# Shaping a minibinder against SecB

The starting design is a 74-residue helical minibinder set against SecB, a protein-export chaperone from Idiomarina loihiensis.

Target sequence: MAEEQQANGAAAENQQQQVQFAIQRIYAKDISFETPSSPAIFRKEWKPDLKLDLNVKHEKIEDGVYEVVLTLTATNKVEDDVAFLCEVHQAGIFTIGEEVQDGQLAHMLGSFCPNILFPYARECVSNLVNRATFPQLNLAPVNFDAIFQRHMQQQAEQAQGQQTADA

Starting binder: HYNDLGIPFSDSQLRRFEALVRFFEENGMEEIKKDFEMFMKIGANGFPFPADQDRFLDLALDHYLEMYGVKVPQ

The two are predicted to dock like this:
């Protein structure tokens, strides 16, 4: 009977559906903000040149539990004067089921989790900029999946170089 | 309310979500729409407490609206 074979397939599907993902806590680890050219900068015509730098790190706290840290650094200049400098270390504690394979785990830690953290970091930067009475920032879109794929390509090239050196 | 993804949106959140989905559909951005919907579903369901889920939904929706310059109808 084909139905008995489906019961075994259903058990396999249940095993795959046991992957767990939870966001235990989102918090700022470090916030720095300064306006080194105030008050003189307020007399200048607002023609901002925004530079945004991003860095992602993760650390295994225990089996299946990770801290992911997104560092967002925003530097805004007007005619070579720094209007503001802002750096936010936005962190989250994520539970990712131990059944998750290393490739998928790396993608979650390097792309998906940072994508979750970015709206929080963005809101933090926006609040600080507003408190300094500067016009609202419009941050450029960030493609964490592209950043992750580039990182995975670099790791594969490093692994091939090591194998060649050993030969 | 829009419940295809099983996300318990408030009325305001649903309006923002539908505006984004409509924008993606109207501009032929089907891969971005799919990634957005999956992101919202997995992210929202990752929070064990409704208040944290609600804050995530607000921040994520507002982030996408600003990223794509989408206006929300009343």
């Amino acid at each position: 009977m084909a139905e008995e074979q489906q019961a075994n397939g259903a058990a396999a599907e249940n095993q795959q559906q046991q992957v767990q993902f939870a966001i235990q806590r989102i918090y700022a680890k470090d916030i720095s903000f300064e306006t080194p050219s105030s008050p003189a900068i307020f007399r200048k015509e607002w023609k901002p040149d925004l530079k945004l730098d991003l860095n992602v790190k993760h650390e295994k706290i225990e089996d299946g539990v990770y801290e992911v840290v997104l560092t967002l650094t925003a530097t805004n200049k007007v005619e070579d004067d720094v209007a503001f400098l802002c750096e936010v270390h936005q962190a989250g504690i994520f539970t990712i089921g131990e059944e998750v394979q290393d490739g998928q785990l790396a993608h979650m830690l390097g792309s998906f989790c940072p994508n979750i953290l970015f709206p929080y970091a963005r809101e933090c930067v926006s609040n600080l900029v507003n408190r300094a009475t500067f016009p609202q920032l419009n941050l450029a879109p960030v493609n964490f999946d592209a950043i992750f794929q580039r990182h995975m390509q670099q790791q594969a090239e490093q692994a091939q170089g090591q194998q060649t050196a050993d030969a | 309310h829009y419940n295809d993804l099983g996300i318990p949106f408030s009325d305001s959140q649903l309006r923002r979500f539908e505006a984004l989905v409509r924008f993606f559909e109207e501009n032929g951005m089907e891969e971005i729409k799919k990634d957005f919907e999956m992101f919202m579903k997995i992210g929202a369901n990752g929070f064990p407490f409704p208040a944290d889920q609600d804050r995530f939904l607000d921040l994520a929706l507002d982030h996408y609206l600003e990223m794509y310059g989408v206006k929300v109808p009343q």

From the binder's second helix, F39 rests on target F112, N115 and I116, I42 meets target F21 and F112, and G46 forms a backbone hydrogen bond with target I23. Binder F47, in the following loop, covers target I23 and I26.

The binder's third helix lays R55, F56, L59 and H63 along a helical stretch of SecB from I116 to E123, while binder M67 reaches target P141. Salt bridges join binder R55 to target E123 and binder E66 to target R122.

All structures and binding effects here are computed, not measured in a laboratory. Each design is compared with its parent, the best design so far.

## 1. What do I42V and G46A do?

Prediction: Together they are expected to enhance affinity. In helix 2, the smaller V42 still reaches target F21 and F112. A46 keeps the backbone hydrogen bond and adds packing against target F21, A22 and I23. Its methyl group plausibly fills a gap, though the credit may be shared. Both changes carry forward.

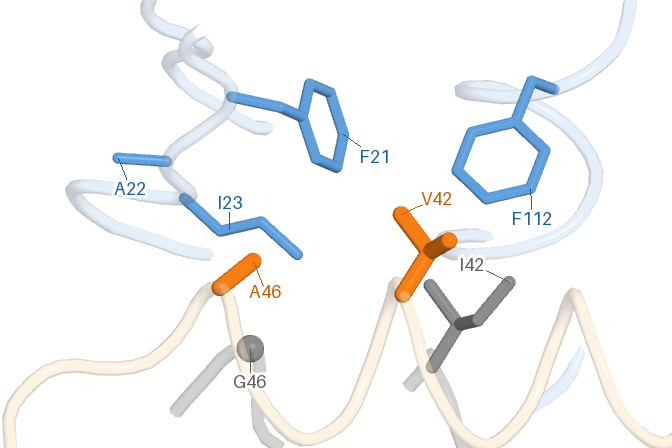
G46A and I42V beside target F21, A22, I23 and F112, with old side chains gray, new ones orange and target residues blue. The close-ups each come from a single predicted structure, whose polar contacts are dashed; the text counts only contacts that most of the models share.

## 2. How do I7N and E66A fare?

Prediction: The score is essentially unchanged, and the parent stays. Binder loop position 7 has no lasting target contact either way. In helix 3, A66 gives up the salt bridge to target R122, and binder H63 loses a hydrogen bond to that arginine, suggesting these polar links are dispensable.

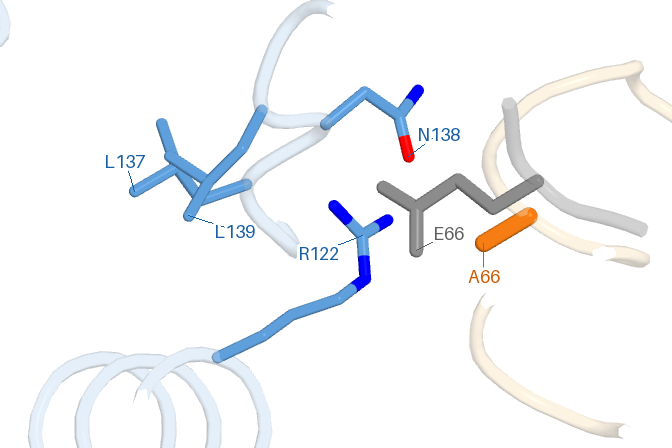
E66A near target R122, L137, N138 and L139.

## 3. What about S10A with E66P?

Prediction: This design is inferior by the score. Binder loop position 10 stays off the interface. P66 loses the salt bridge to target R122, the binder shifts, and its H63 no longer rests on that arginine. Since losing the bridge is tolerated with alanine, proline's disruption of the helix is the likelier cause.

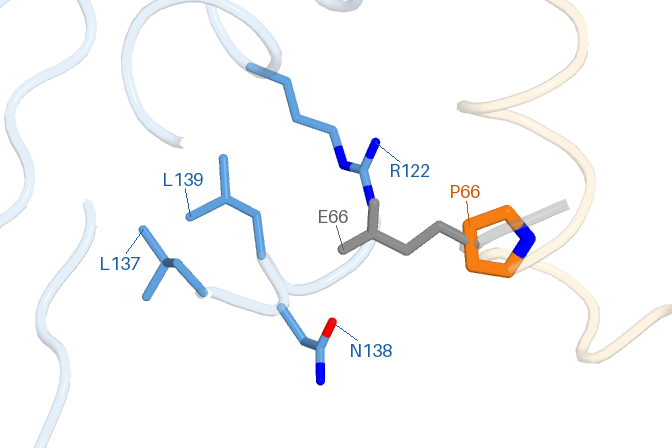
E66P with target R122 and L137 to L139.

## 4. What follows from I7M, A46S and F56Y?

Prediction: Predicted affinity is much lower. Binder M7 makes no lasting contact. S46 hydrogen-bonds to the backbone of target I23 but leaves target F21 and A22, while Y56 trades target I116 for I23 and Y120. The binder shifts, gaining some contacts but losing others with target I26, F112 and E123. The added hydroxyls may fit poorly on this greasy surface.

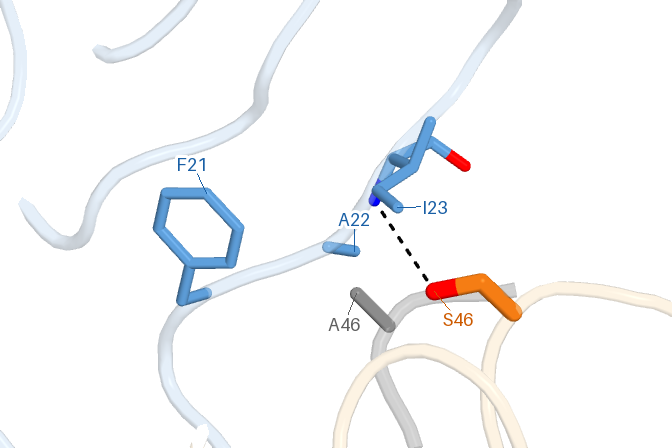
A46S against target F21, A22 and I23.

## 5. How do F39K, N45D and F47L compare with the parent?

Prediction: They are predicted to weaken binding. In a shifted pose, K39 keeps target F112 but loses N115 and I116, and L47 keeps target I23 but loses I26. Binder H63 parts from target R122, and binder position 45 remains uninvolved. Both aromatic rings seem to cover surface that their replacements cannot.

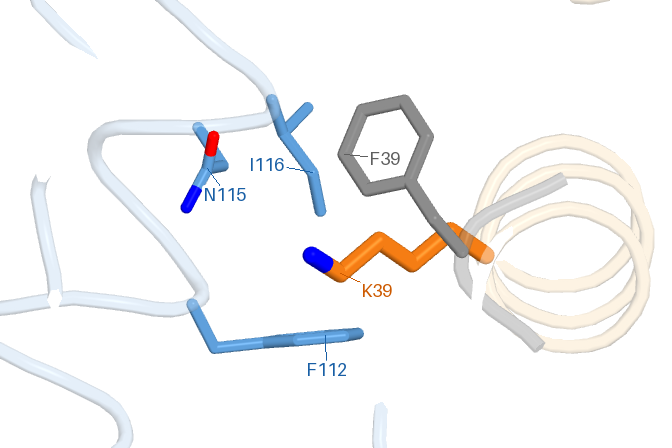
F39K beside target F112, N115 and I116.

## 6. What happens with L14E, P48Q and H63N?

Prediction: This design is superior by the score and becomes the parent. Like histidine, N63 lies against target F118, P119 and R122 and hydrogen-bonds to the arginine. Binder position 14, in helix 1, stays off the interface, and loop residue Q48 drops proline's faint contact with target I23. The pose shifts, but the contacts do not explain the gain.

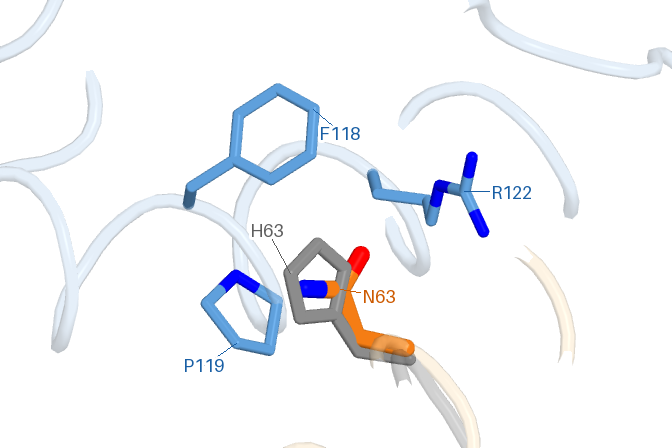
H63N beside target F118, P119 and R122.

## 7. What do V42I, F47E and E66D do?

Prediction: They are expected to reduce affinity sharply. The binder cannot be placed reliably, so its new contacts are unknown. I42 merely restores the starting residue, and D66 shortens the partner of target R122. Suspicion falls on E47, which puts a charge where phenylalanine covers the nonpolar target residues I23 and I26.

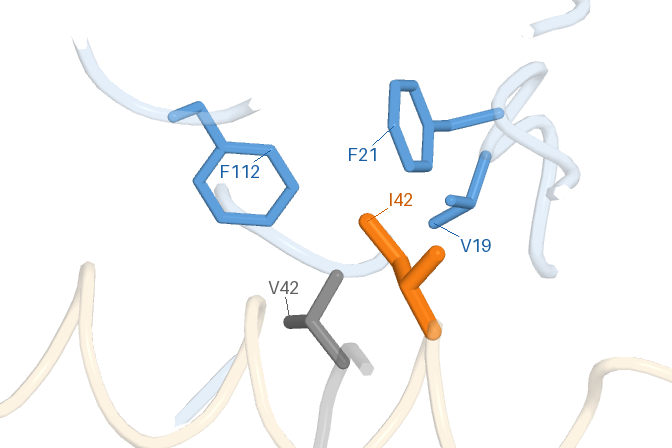
V42I near target V19, F21 and F112.

## 8. How do V42F and L59W fare?

Prediction: The pair is far inferior by the score, with no dependable binding arrangement. In the parent, V42 meets target F21 and F112, and L59 meets target P119, Y120 and E123. Large rings may crowd sites that smaller side chains already fill.

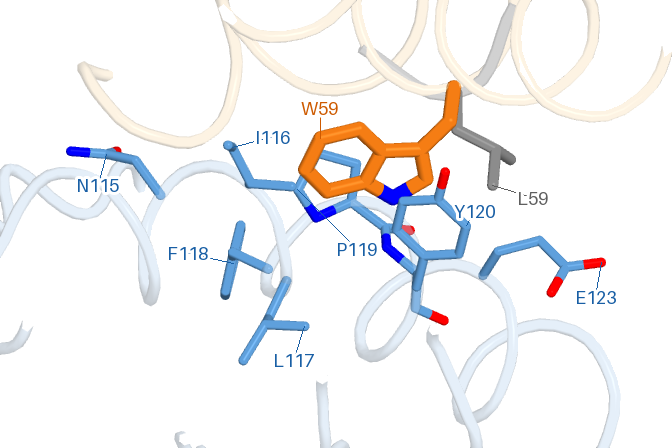
L59W, laid onto the earlier design's pose, near target N115 to Y120 and E123.

## 9. What about F47L with R55I?

Prediction: Predicted affinity is lower. L47 again holds target I23 without reaching I26. In helix 3, I55 settles against target Y120, which the parent's arginine only grazes, while binder E66 loses packing with target R122. Both designs containing F47L fall behind, which points to the ring's value without isolating it.

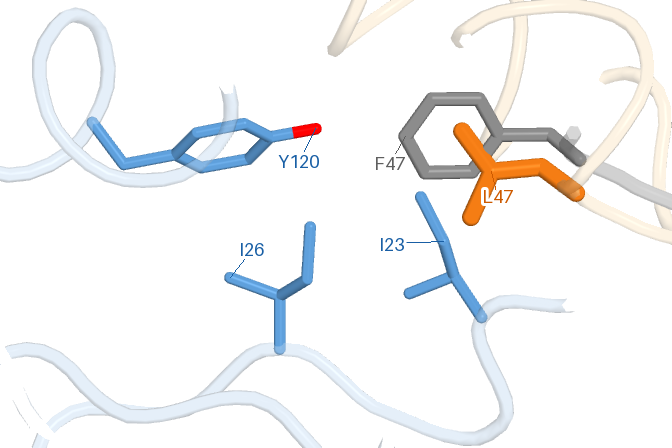
F47L with target I23, I26 and Y120.

## 10. What follows from R15K and G43A?

Prediction: These changes are predicted to boost binding, and both join the parent. Binder position 15, in helix 1, has no lasting contact before or after. Where G43 only brushes target I23, A43 presses against target I116. The methyl group probably adds nonpolar contact and may steady helix 2, although it is not tested alone.

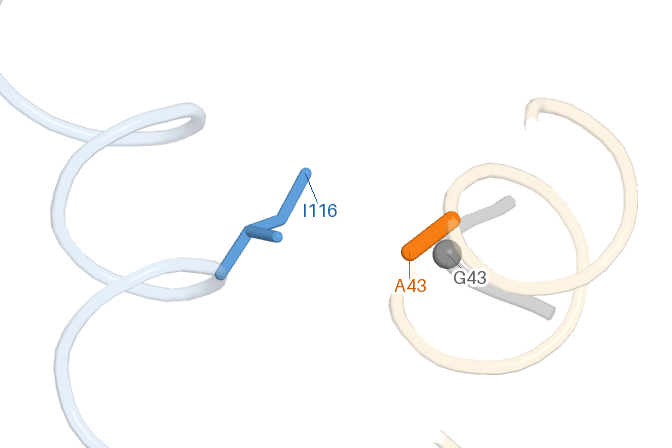
G43A beside target I116.

## 11. What happens with K41R and F56R?

Prediction: Predicted affinity is far lower, and no trustworthy pose emerges. K41R is a conservative change at a helix 2 position that merely skims target Q6. F56R looks more damaging, since it brings a charge to where the parent's ring lies against target I116 and Y120.

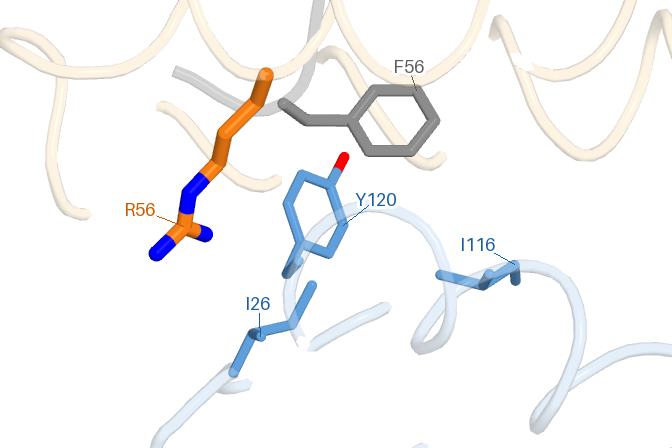
F56R near target I26, I116 and Y120.

## 12. How do A46F, R55P and F56N fare?

Prediction: They are predicted to diminish binding greatly, and the binder's placement is uncertain. F46 may be too large for alanine's niche at target F21, A22 and I23. P55 could distort helix 3 beside target Y120, and N56 removes a nonpolar partner of target I116. Any of these could contribute.

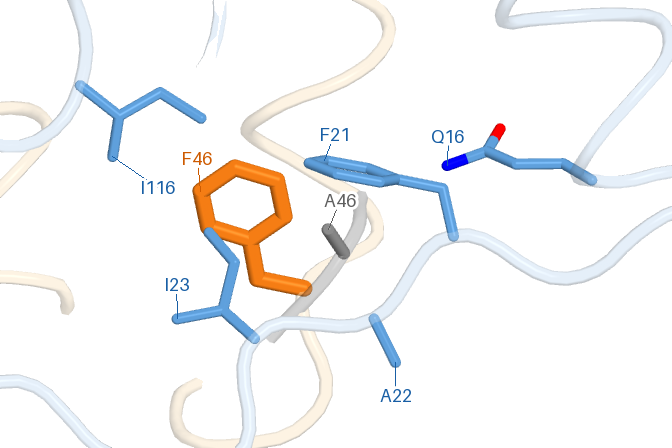
A46F, laid onto the earlier design's pose, near target F21, A22, I23 and I116.

## 13. What do L59Y and A60H do?

Prediction: This design is much inferior by the score. Y59 retains leucine's contacts with target Y120 and E123. Where A60 hardly reaches target P119, H60 contacts it and target I116, hydrogen-bonding to the latter's backbone. Yet binder V42, F56 and N63 lose target F21, Y120 and F118, respectively. The extra bulk may wedge the surrounding interface apart.

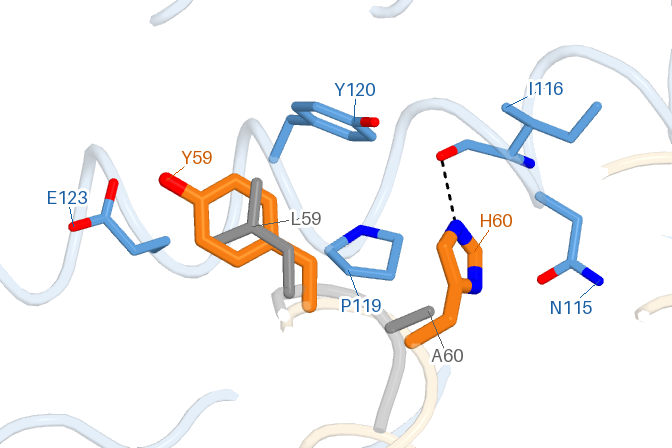
L59Y and A60H with target I116, P119, Y120 and E123.

## 14. What about F39S with A43Y?

Prediction: The pair is predicted to weaken binding severely, and the complex has no reliable geometry. S39 removes the ring that covers target F112, N115 and I116, while Y43 adds one where a methyl already reaches target I116. Helix 2 may end up with a hollow beside a bump.

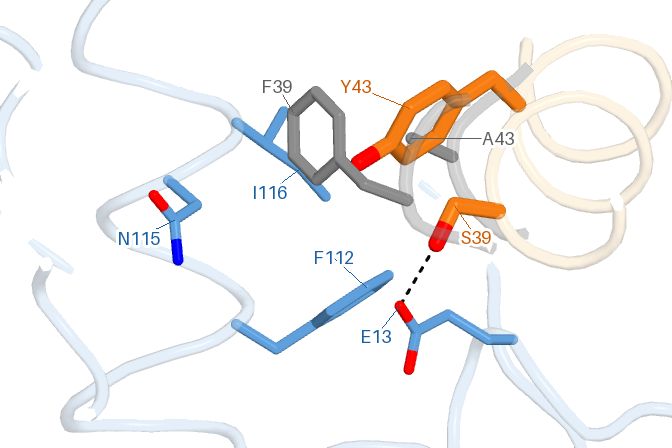
A43Y and F39S near target F112, N115 and I116.

## 15. What follows from F56P and D62E?

Prediction: They are expected to reduce affinity substantially, with no convincing docked structure. D62E preserves the charge at a position only loosely touching target R122. F56P is the likelier problem, removing the ring from target I116 and Y120 while placing proline within helix 3.

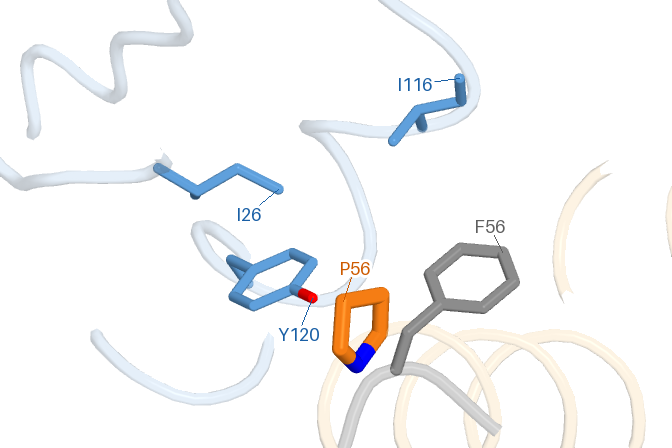
F56P, laid onto the earlier design's pose, with target I26, I116 and Y120.

## 16. How do N45H, F56I and N63D compare with the parent?

Prediction: Predicted affinity is much lower, and the pose is unresolved. The parent's N45 has no stable target contact. Isoleucine at binder position 56 stays nonpolar but may lack the ring's reach, while D63 brings a charge to the site facing target F118 and P119. Their effects cannot be separated.

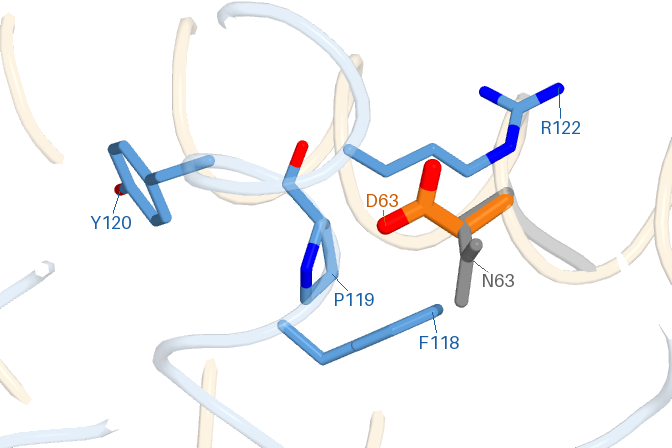
N63D, laid onto the earlier design's pose, near target F118, P119, Y120 and R122.

## 17. What happens with A43P, A46R and D62Q?

Prediction: They are predicted to diminish binding markedly. The binder adopts a different pose in which none of the new residues holds on to SecB. Gone are the alanine contacts with target I116 and F21 to I23, the backbone hydrogen bond, and the light touch on target R122. Proline and a long, charged arginine probably spoil the close fit of helix 2.

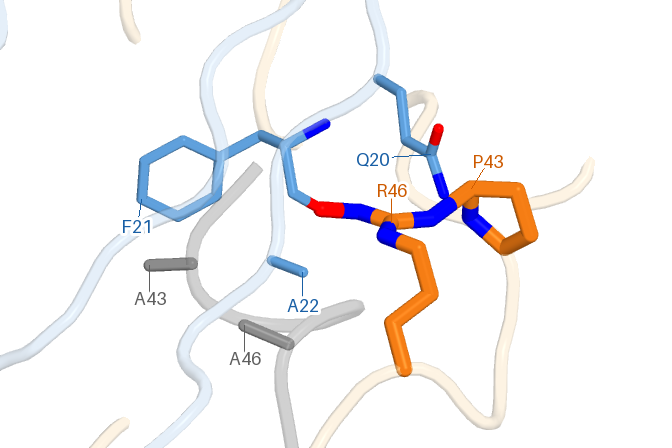
A46R and A43P near target Q20, F21 and A22, with the old binder laid onto the new pose.

## What SecB wants from a binder

Design 10 is the best overall, carrying L14E, R15K, I42V, G43A, G46A, P48Q and H63N. It is far superior to the start by the score, and its interface is modelled with confidence.

Final binder: HYNDLGIPFSDSQEKRFEALVRFFEENGMEEIKKDFEMFMKVAANAFQFPADQDRFLDLALDNYLEMYGVKVPQ

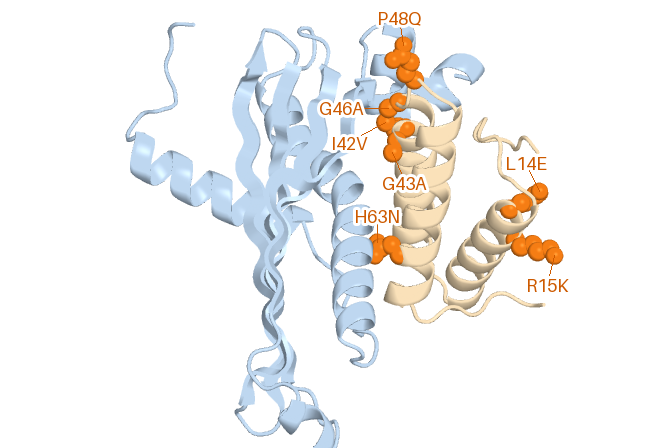
The final complex, with the target pale blue, the binder pale orange and side chains that differ from the start as orange spheres.

The predictions favor a nonpolar core built on the binder's phenylalanines: F39 against target F112, N115 and I116, F47 against target I23 and I26, and F56 against target I116 and Y120. Every design replacing one fares worse, though always alongside other changes.

Between the rings, they favor small side chains: V42 at target F21 and F112, A43 at target I116, and A46 along the target strand, hydrogen-bonded to its I23. On helix 3, the favored design sets a medium-sized L59 against target Y120 and E123, a neutral N63 against target F118 and P119, and M67, never varied, against target P141. The salt bridge from binder E66 to target R122 appears optional.

The predictions argue against prolines in the contacting helices, charged or polar replacements for the core rings, and bulky residues at binder positions 42, 43, 46, 59 and 60.